A minibinder against a Lactobacillales single-stranded DNA-binding protein

The surface this binder covers is mostly the outer face of a group of beta strands, with a helix at one edge and a short stretch of loop nearby. It belongs to a single-stranded DNA-binding protein from Lactobacillales, and the 78-residue binder lays its first two helices across it. Every structure and outcome here is computed, and none is measured in a laboratory.

The target sequence: MMNNTNLIGRPTKDPILKNVNGNTVTSFTLAVKRKNKDKDGNHQSDFIQIVIWGKTAENFCKWARKGTLVSIEGSIRTRYYDSDQKQRVYVTEVLADSFAILEKKKETPDPLNTPIYDPFNIPPIPPDDYTM

The starting binder: SKDEAYELMQDIMYEVLKMANNAESKKTVGRIAIRANKFINDGKLTEDDVKDIKKKIKGMSLSEIIDYFNKLFAELSQ

Co-folded model of the target and the binder:
């Protein structure tokens, strides 16, 4: 069975490394520009939730900042949770297993490091397939 | 060091990405960058190897660069 996605985009915020039950993780929204501009001459973006676990997450947070152009390879994962109001909330995210930085390294913070809207601030869950 | 190899590869792939003018070619460059980093991590590409790559791809078209990397990766996967 094939479940693979490849994305190029920019994180909407600085990736932050967290520890969840002894495992390092980072989650963030990747802004991926659409091919065509809208009628006003502006690019629209898709905002895709990314989750990275383990050493890969540690390395990602070392090299990437808000606005860093990155390549992400991973699989699409779905999950749900039930809200306090008995509504099922469905979450679709990319579980990244590999990345590459597509920008020159800078010794100073990127001057474009300003807040970007992040519509998806949902805690990550561990991947259920570490043993596959 | 691996960090120096990664940094030089990042610079190379940034310049190569500028040559890509459509979504499919940009996606291909991104995959090549990911795979090159995996070989650096495995110790199969050193900083000196990456310097040689930079020299070898100088003046190539994007399609030639893609073919070069695909051939290189096949050789490194033996």
């Amino acid at each position: 069975m094939m479940n693979n996605t490849n994305l190029i985009g920019r994180p909407t915020k600085d990736p932050i490394l967290k520890n969840v039950n002894g495992n390092t993780v980072t989650s963030f929204t990747l802004a991926v520009k659409r091919k065509n501009k809208d009628k006003d001459g502006n690019h629209q973006s898709d905002f895709i939730q990314i989750v990275i676990w383990g050493k890969t997450a540690e390395n990602f947070c070392k090299w990437a900042r808000k606005g860093t152009l990155v390549s992400i390879e991973g699989s699409i994962r779905t999950r749900y949770y039930d809200s306090d109001q008995k509504q099922r909330v469905y979450v679709t995210e990319v579980l990244a297993d590999s990345f590459a930085i597509l920008e020159k390294k800078k010794e100073t913070p990127d001057p474009l490091n300003t807040p970007i809207y992040d519509p998806f601030n949902i805690p990550p869950i561990p991947p259920d397939d570490y043993t596959m | 060091s691996k960090d120096e190899a990664y940094e030089l590869m990042q610079d190379i792939m940034y310049e190569v990405l500028k040559m890509a003018n459509n979504a499919e070619s940009k996606k291909t460059v991104g995959r090549i960058a990911i795979r090159a980093n995996k070989f650096i991590n495995d110790g199969k590409l050193t900083e000196d190897d990456v310097k040689d790559i930079k020299k070898k791809i100088k003046g190539m078209s994007l399609s030639e660069i893609i073919d070069y990397f695909n051939k290189l990766f096949a050789e490194l996967s033996q």

From the binder's first helix, Asp3 forms a salt bridge with target Lys62, Glu7 leans on Trp63, and Gln10, Tyr14 and Leu17 run along Ile101 to Lys104. From the second, Gly30 makes a backbone hydrogen bond to target Ser71, Arg31 meets Asn6, and Ile34 lies across the strands. Edits are always to the binder, and each variant is compared with the incumbent, the best design up to that point.

The first variant puts tyrosine in place of Leu17 and lysine in place of Arg31, and the target is predicted to be held far more tightly. Leucine reached only target Leu102, while the larger ring also covers Ile8 and Leu69. Lys31 keeps the contact with Asn6, and binder Ile34 gives up Ser98 and Ala100. Covering that hydrophobic patch is the likelier source of the gain, though neither edit is tried alone. Both carry forward.

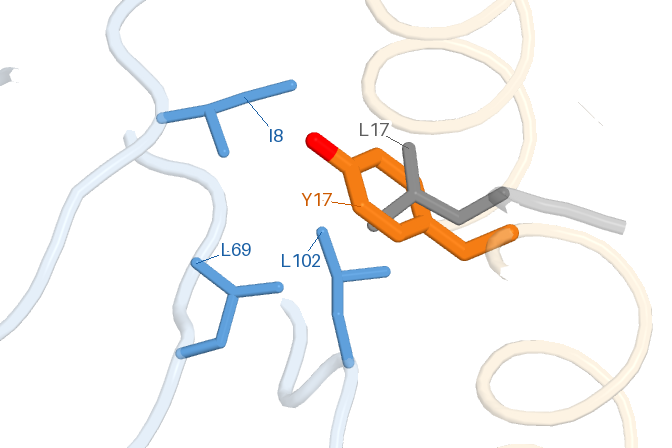
Tyrosine in place of Leu17 beside target Ile8, Leu69 and Leu102, with the old side chain gray, the new one orange and target residues blue. Dashes in these pictures mark polar contacts in a single prediction; a bond that most other predictions lack is treated as absent in the text.

For alanine in place of Gln10, glutamine in place of Tyr14, arginine in place of Tyr17 and leucine in place of Lys38, the short version is likely much worse binding. The complex cannot be modelled reliably. Arginine would bring a charge to the hydrophobic patch, and leucine cannot keep Lys38's salt bridge with target Glu73, but the blame cannot be divided.

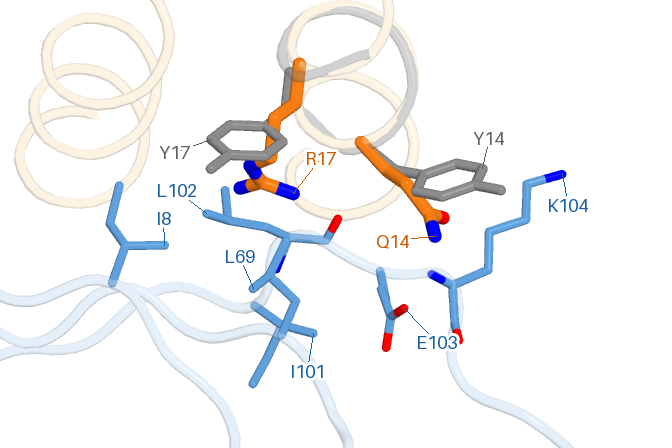
Arginine in place of Tyr17 and glutamine in place of Tyr14, laid onto the earlier pose near target Ile8, Leu69 and Ile101 to Lys104.

With proline in place of Glu7, valine in place of Tyr14, and arginine in place of both Lys26 and Lys31, predicted binding is about the same. Proline settles against target Trp63, while valine only grazes the stretch Tyr14 covered. Binder Asp11 gains a salt bridge with Lys104 as Asp3 loses its own with Lys62, so the changes may cancel. The incumbent stays.

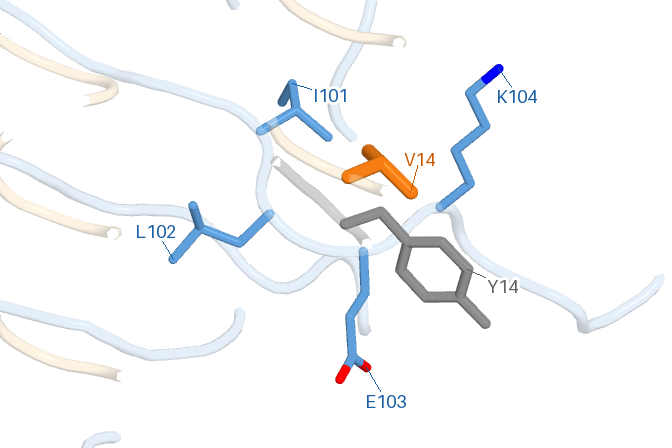
Valine in place of Tyr14, with target Ile101 to Lys104.

Against the incumbent, a binder with leucine in place of Asp3, isoleucine in place of Tyr6, glutamine in place of Glu15 and arginine in place of Tyr17 shows a large loss of predicted affinity. No dependable pose emerges. Arg17 is again a suspect, but the edits also remove the charge that paired with target Lys62 and a ring that rested on Trp63.

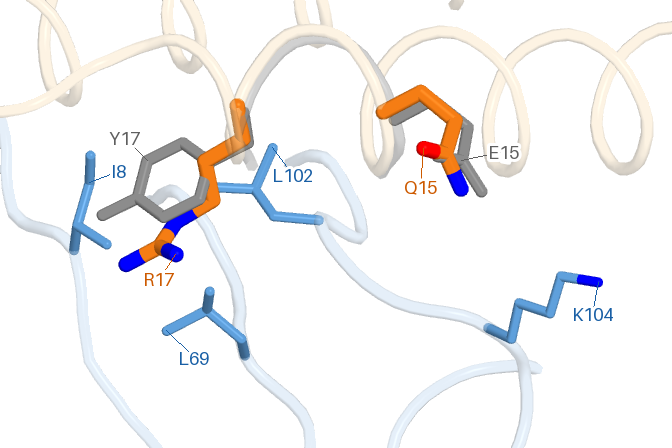
Arginine in place of Tyr17 and glutamine in place of Glu15, with target Ile8, Leu69, Leu102 and Lys104.

Tryptophan in place of Asp3 and histidine in place of Ile34 make the binder far less sticky in the prediction. Its position on the target becomes uncertain. Ile34 sat against target Ser71, Ile72, Glu73 and Phe99, a central seat that may suit a polar ring poorly, and tryptophan cannot replace the salt bridge.

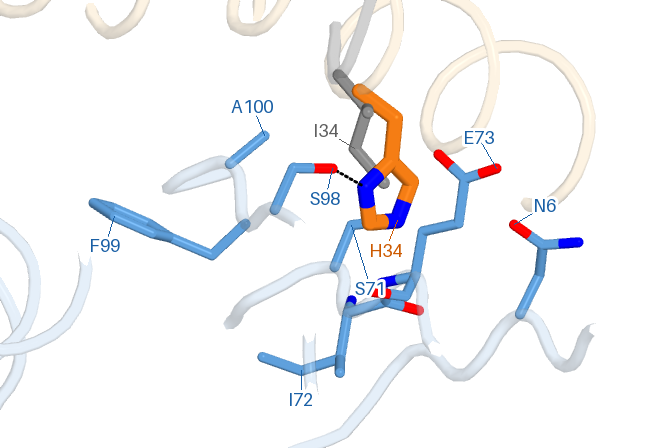
Histidine in place of Ile34, with target Ser71 to Glu73 and Ser98 to Ala100.

Should serine go in place of Asp3, asparagine in place of both Gln10 and Gly30, and valine in place of Ile34, the expected hold is much weaker. Again there is no trustworthy model of the complex. Three contacting side chains get smaller, while a new one appears where glycine lay close against target Ser71. Any of these could be responsible.

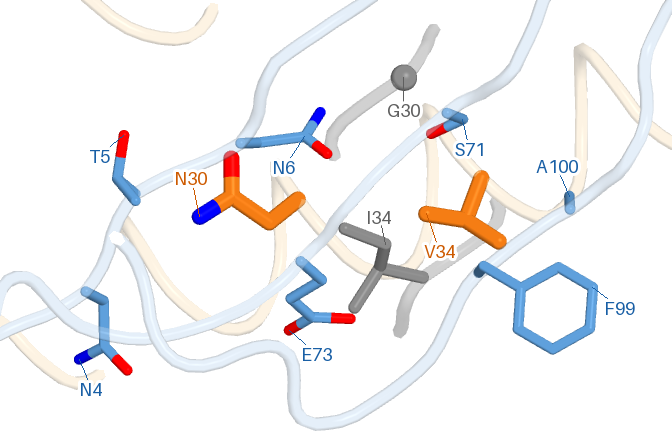
Valine in place of Ile34 and asparagine in place of Gly30, with target Asn6, Ser71, Glu73 and Phe99.

Leucine in place of Glu7, lysine in place of Gln10, asparagine in place of Tyr14 and arginine in place of Lys31 likely mean much worse binding. The docking is too uncertain to read. Gln10 lay against target Trp63 and Ile101, and a positive charge there, near Lys104, may be unwelcome.

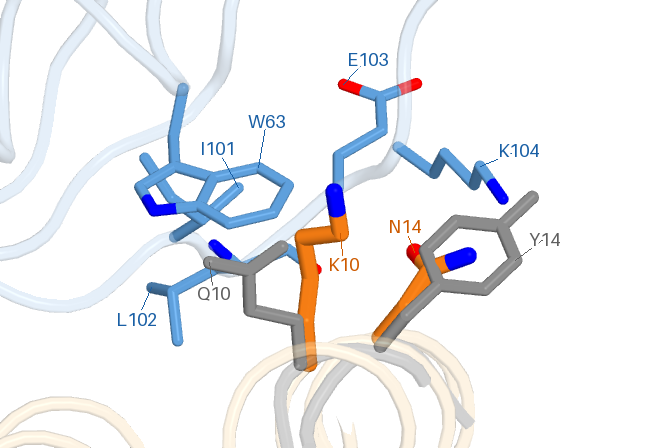
Asparagine in place of Tyr14 and lysine in place of Gln10, with target Trp63 and Ile101 to Lys104.

With asparagine in place of Asp3 and glutamine in place of Met13, the binder is predicted to bind worse. The neutral amide loses the salt bridge to target Lys62 and only brushes that helix. Met13 made little contact, which points toward the lost charge, although an earlier variant shed the same bridge without a net cost.

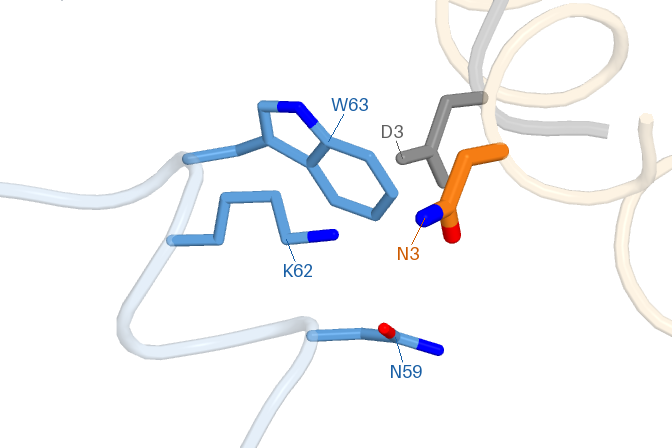
Asparagine in place of Asp3, with target Asn59, Lys62 and Trp63.

The binder carrying arginine in place of Lys55 shows essentially no change in computed affinity. This position is on the third helix, where neither side chain keeps any contact with the target. The edit is left behind.

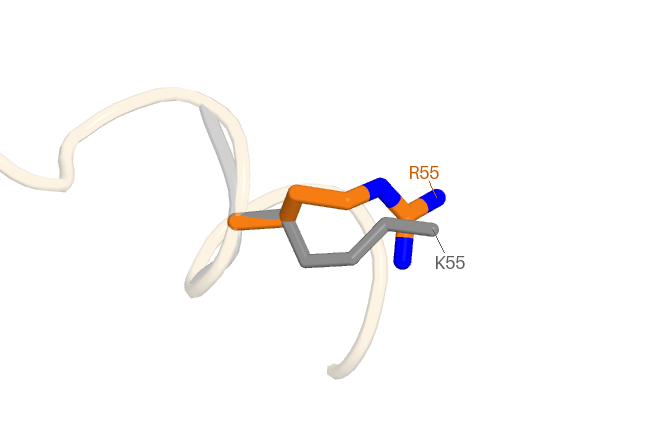
Arginine in place of Lys55, with no target residue near enough to draw.

Glutamine in place of Tyr14, now alone, leaves the binder about as sticky in the prediction. It gives up the ring's contact with target Leu102, keeps Glu103 and hydrogen bonds to the Lys104 backbone. Binder Asp11 pairs with Lys104, while Tyr17 slips off Ile8. The incumbent stands, and this edit alone cannot account for the second variant's loss.

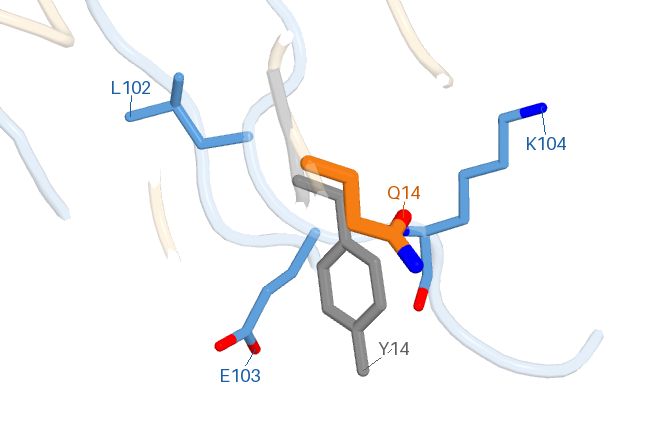
Glutamine in place of Tyr14, with target Leu102, Glu103 and Lys104.

Should histidine go in place of Tyr14, the target is expected to be held more tightly. The smaller ring stays against target Glu103 and adds a hydrogen bond to the backbone of Leu102. The Asp11 salt bridge also appears, but it did so with valine and glutamine for no gain. The new hydrogen bond, made without pulling Tyr17 off Ile8, is the better explanation. This becomes the incumbent.

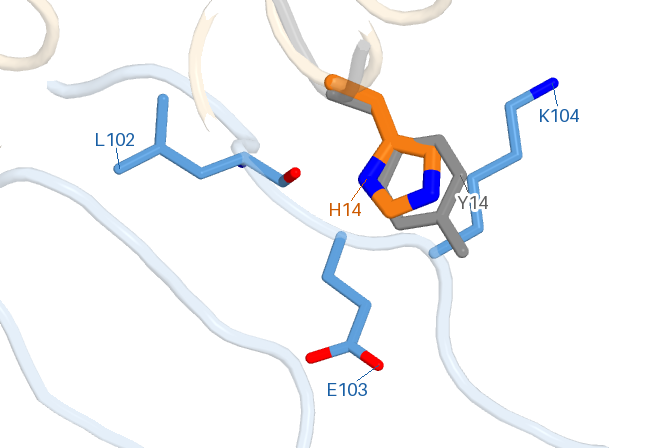
Histidine in place of Tyr14, with target Leu102, Glu103 and Lys104.

For methionine in place of Gly30, the forecast is much worse binding. This single edit is enough to leave the binder without a credible placement. Glycine lets the second helix approach closely enough for its backbone to bond with target Ser71, and a long side chain probably has no room.

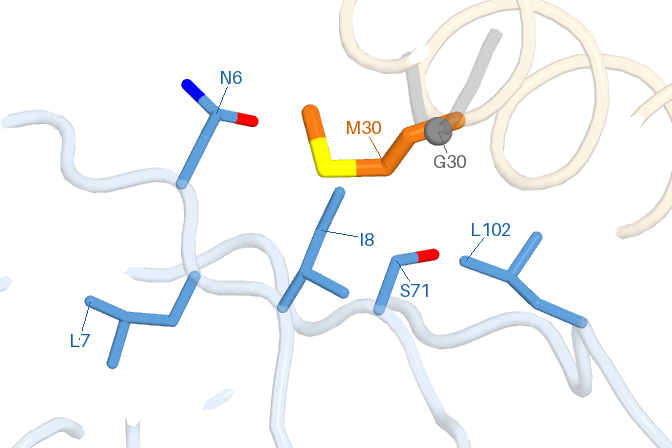
Methionine in place of Gly30, with target Asn6, Ile8, Ser71 and Leu102.

With glutamate in place of Asp3 and threonine in place of His14, the binder plausibly binds about the same. Glutamate keeps the salt bridge to target Lys62, though not the contact with Trp63. Threonine trades the backbone hydrogen bond for contact along Ile101 to Lys104, which may compensate. Neither edit is kept.

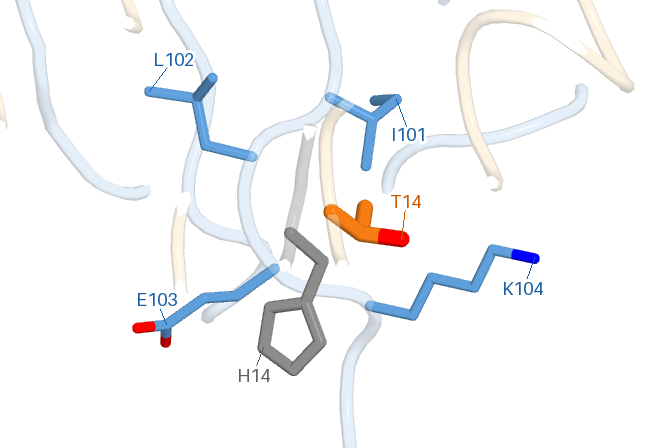
Threonine in place of His14, with target Ile101 to Lys104.

Relative to the incumbent, phenylalanine in place of Gln10 and leucine in place of Asn37 bring a large drop in predicted affinity. Phenylalanine touches target Trp63 as well as Ile101, and leucine rests on Ala100. But Asn37 hydrogen bonded to the backbone of Phe99, which leucine's side chain cannot do. The added hydrophobic contact apparently fails to repay that.

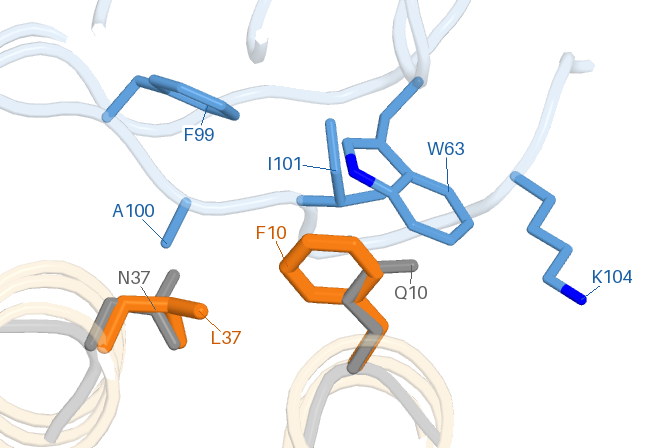
Phenylalanine in place of Gln10 and leucine in place of Asn37, with target Trp63, Phe99, Ala100 and Ile101.

Glycine in place of Glu4, methionine in place of both Tyr6 and Lys27, and arginine in place of Lys56 render the binder stickier in the prediction. Lys27 only skimmed target Ile8, whereas methionine lies against both Ile8 and Asn6, extending the cover beside binder Tyr17. That is the likeliest benefit, though it is not isolated: positions 4 and 56 make no lasting contact, Met6 loosens from Trp63, and the Asp11 salt bridge goes. All four edits carry forward.

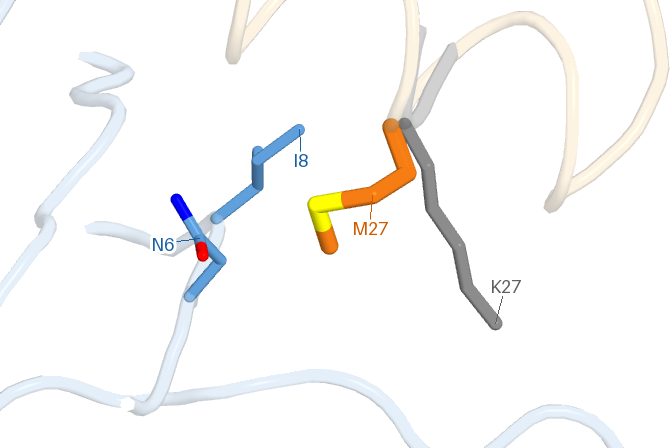
Methionine in place of Lys27, with target Asn6 and Ile8.

Should phenylalanine go in place of Asp3, and arginine in place of Glu7, Gln10 and Asn37, the predicted hold is far weaker. No convincing complex remains. The first helix turns more positive near target Lys62 and Lys104, which may repel it, and Asn37 is no longer there to bond with Phe99.

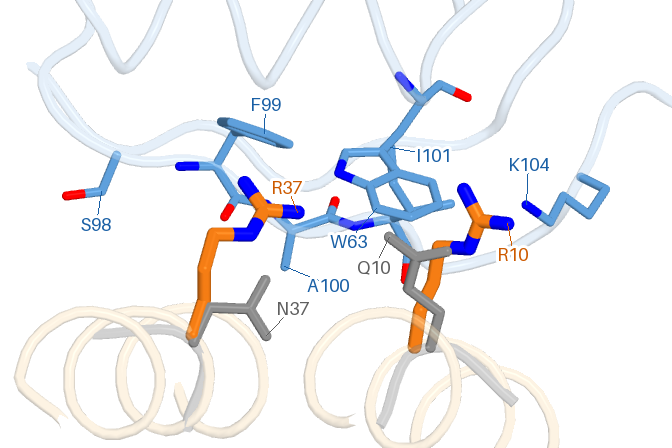
Arginine in place of Gln10 and Asn37, laid onto the earlier pose near target Trp63, Phe99, Ile101 and Lys104.

Isoleucine in place of Ala33 comes out as likely much worse binding. It presses on target Ala100 and Leu102, which alanine only approached. However, binder Asn37 loses its bond to the Phe99 backbone and Gln10 leaves Trp63, suggesting that the extra bulk wedges the surfaces apart.

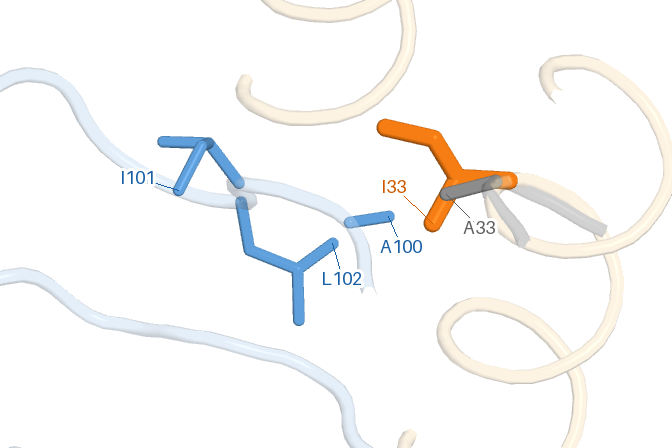
Isoleucine in place of Ala33, with target Ala100, Ile101 and Leu102.

With leucine in place of Gln10, phenylalanine in place of Met13, and tyrosine in place of both His14 and Asn37, predicted binding is far worse. The hydrogen bonds from Gln10 to target Lys104, His14 to Leu102 and Asn37 to Phe99 all disappear. Tyr37 finds the Ile101 backbone instead, but that seems too little in exchange.

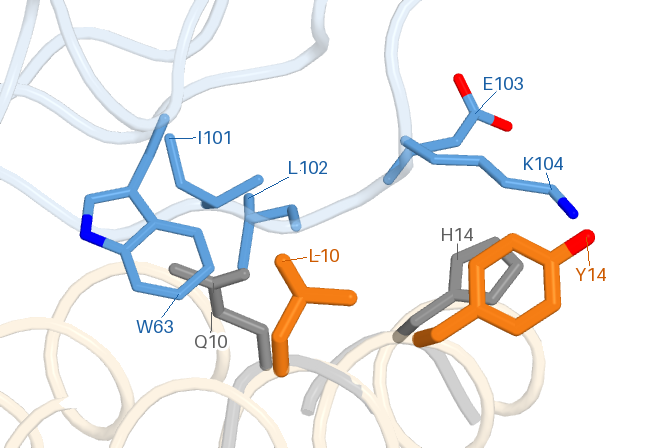
Leucine in place of Gln10 and tyrosine in place of His14, with target Trp63 and Ile101 to Lys104.

The best design is therefore the incumbent carrying Gly4, Met6, His14, Tyr17, Met27, Lys31 and Arg56. Its interface is modelled with confidence, and it is predicted to bind far better than the start.

The final binder: SKDGAMELMQDIMHEVYKMANNAESKMTVGKIAIRANKFINDGKLTEDDVKDIKKRIKGMSLSEIIDYFNKLFAELSQ

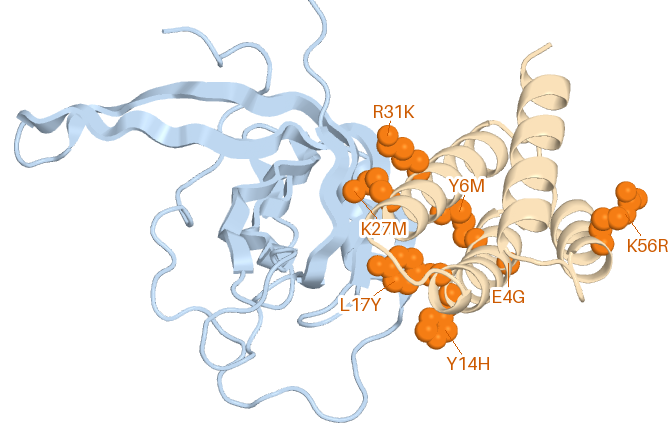
The whole final complex, with the target pale blue, the binder pale orange and side chains that differ from the start as orange spheres.

The predictions favor a binder that covers the target's Ile8, Leu69 and Leu102 patch with tyrosine at position 17, flanked by methionine at 27, and keeps isoleucine at 34 over the strands. Around that they favor polar partners for the exposed backbone: histidine at 14 for Leu102, though that position tolerates several residues, and asparagine at 37 for Phe99. An acid at 3 facing target Lys62, glutamine at 10 beside Trp63 and Ile101, and lysine at 38 facing Glu73 look worth keeping, although none is changed alone.

The clearest thing to avoid is bulk at binder Gly30 and Ala33, where a single larger side chain sharply lowers predicted binding. With less certainty, the predictions also discourage arginine at 17, positive charge at 10, and swapping hydrogen-bonding side chains for larger hydrophobic ones merely to add contact.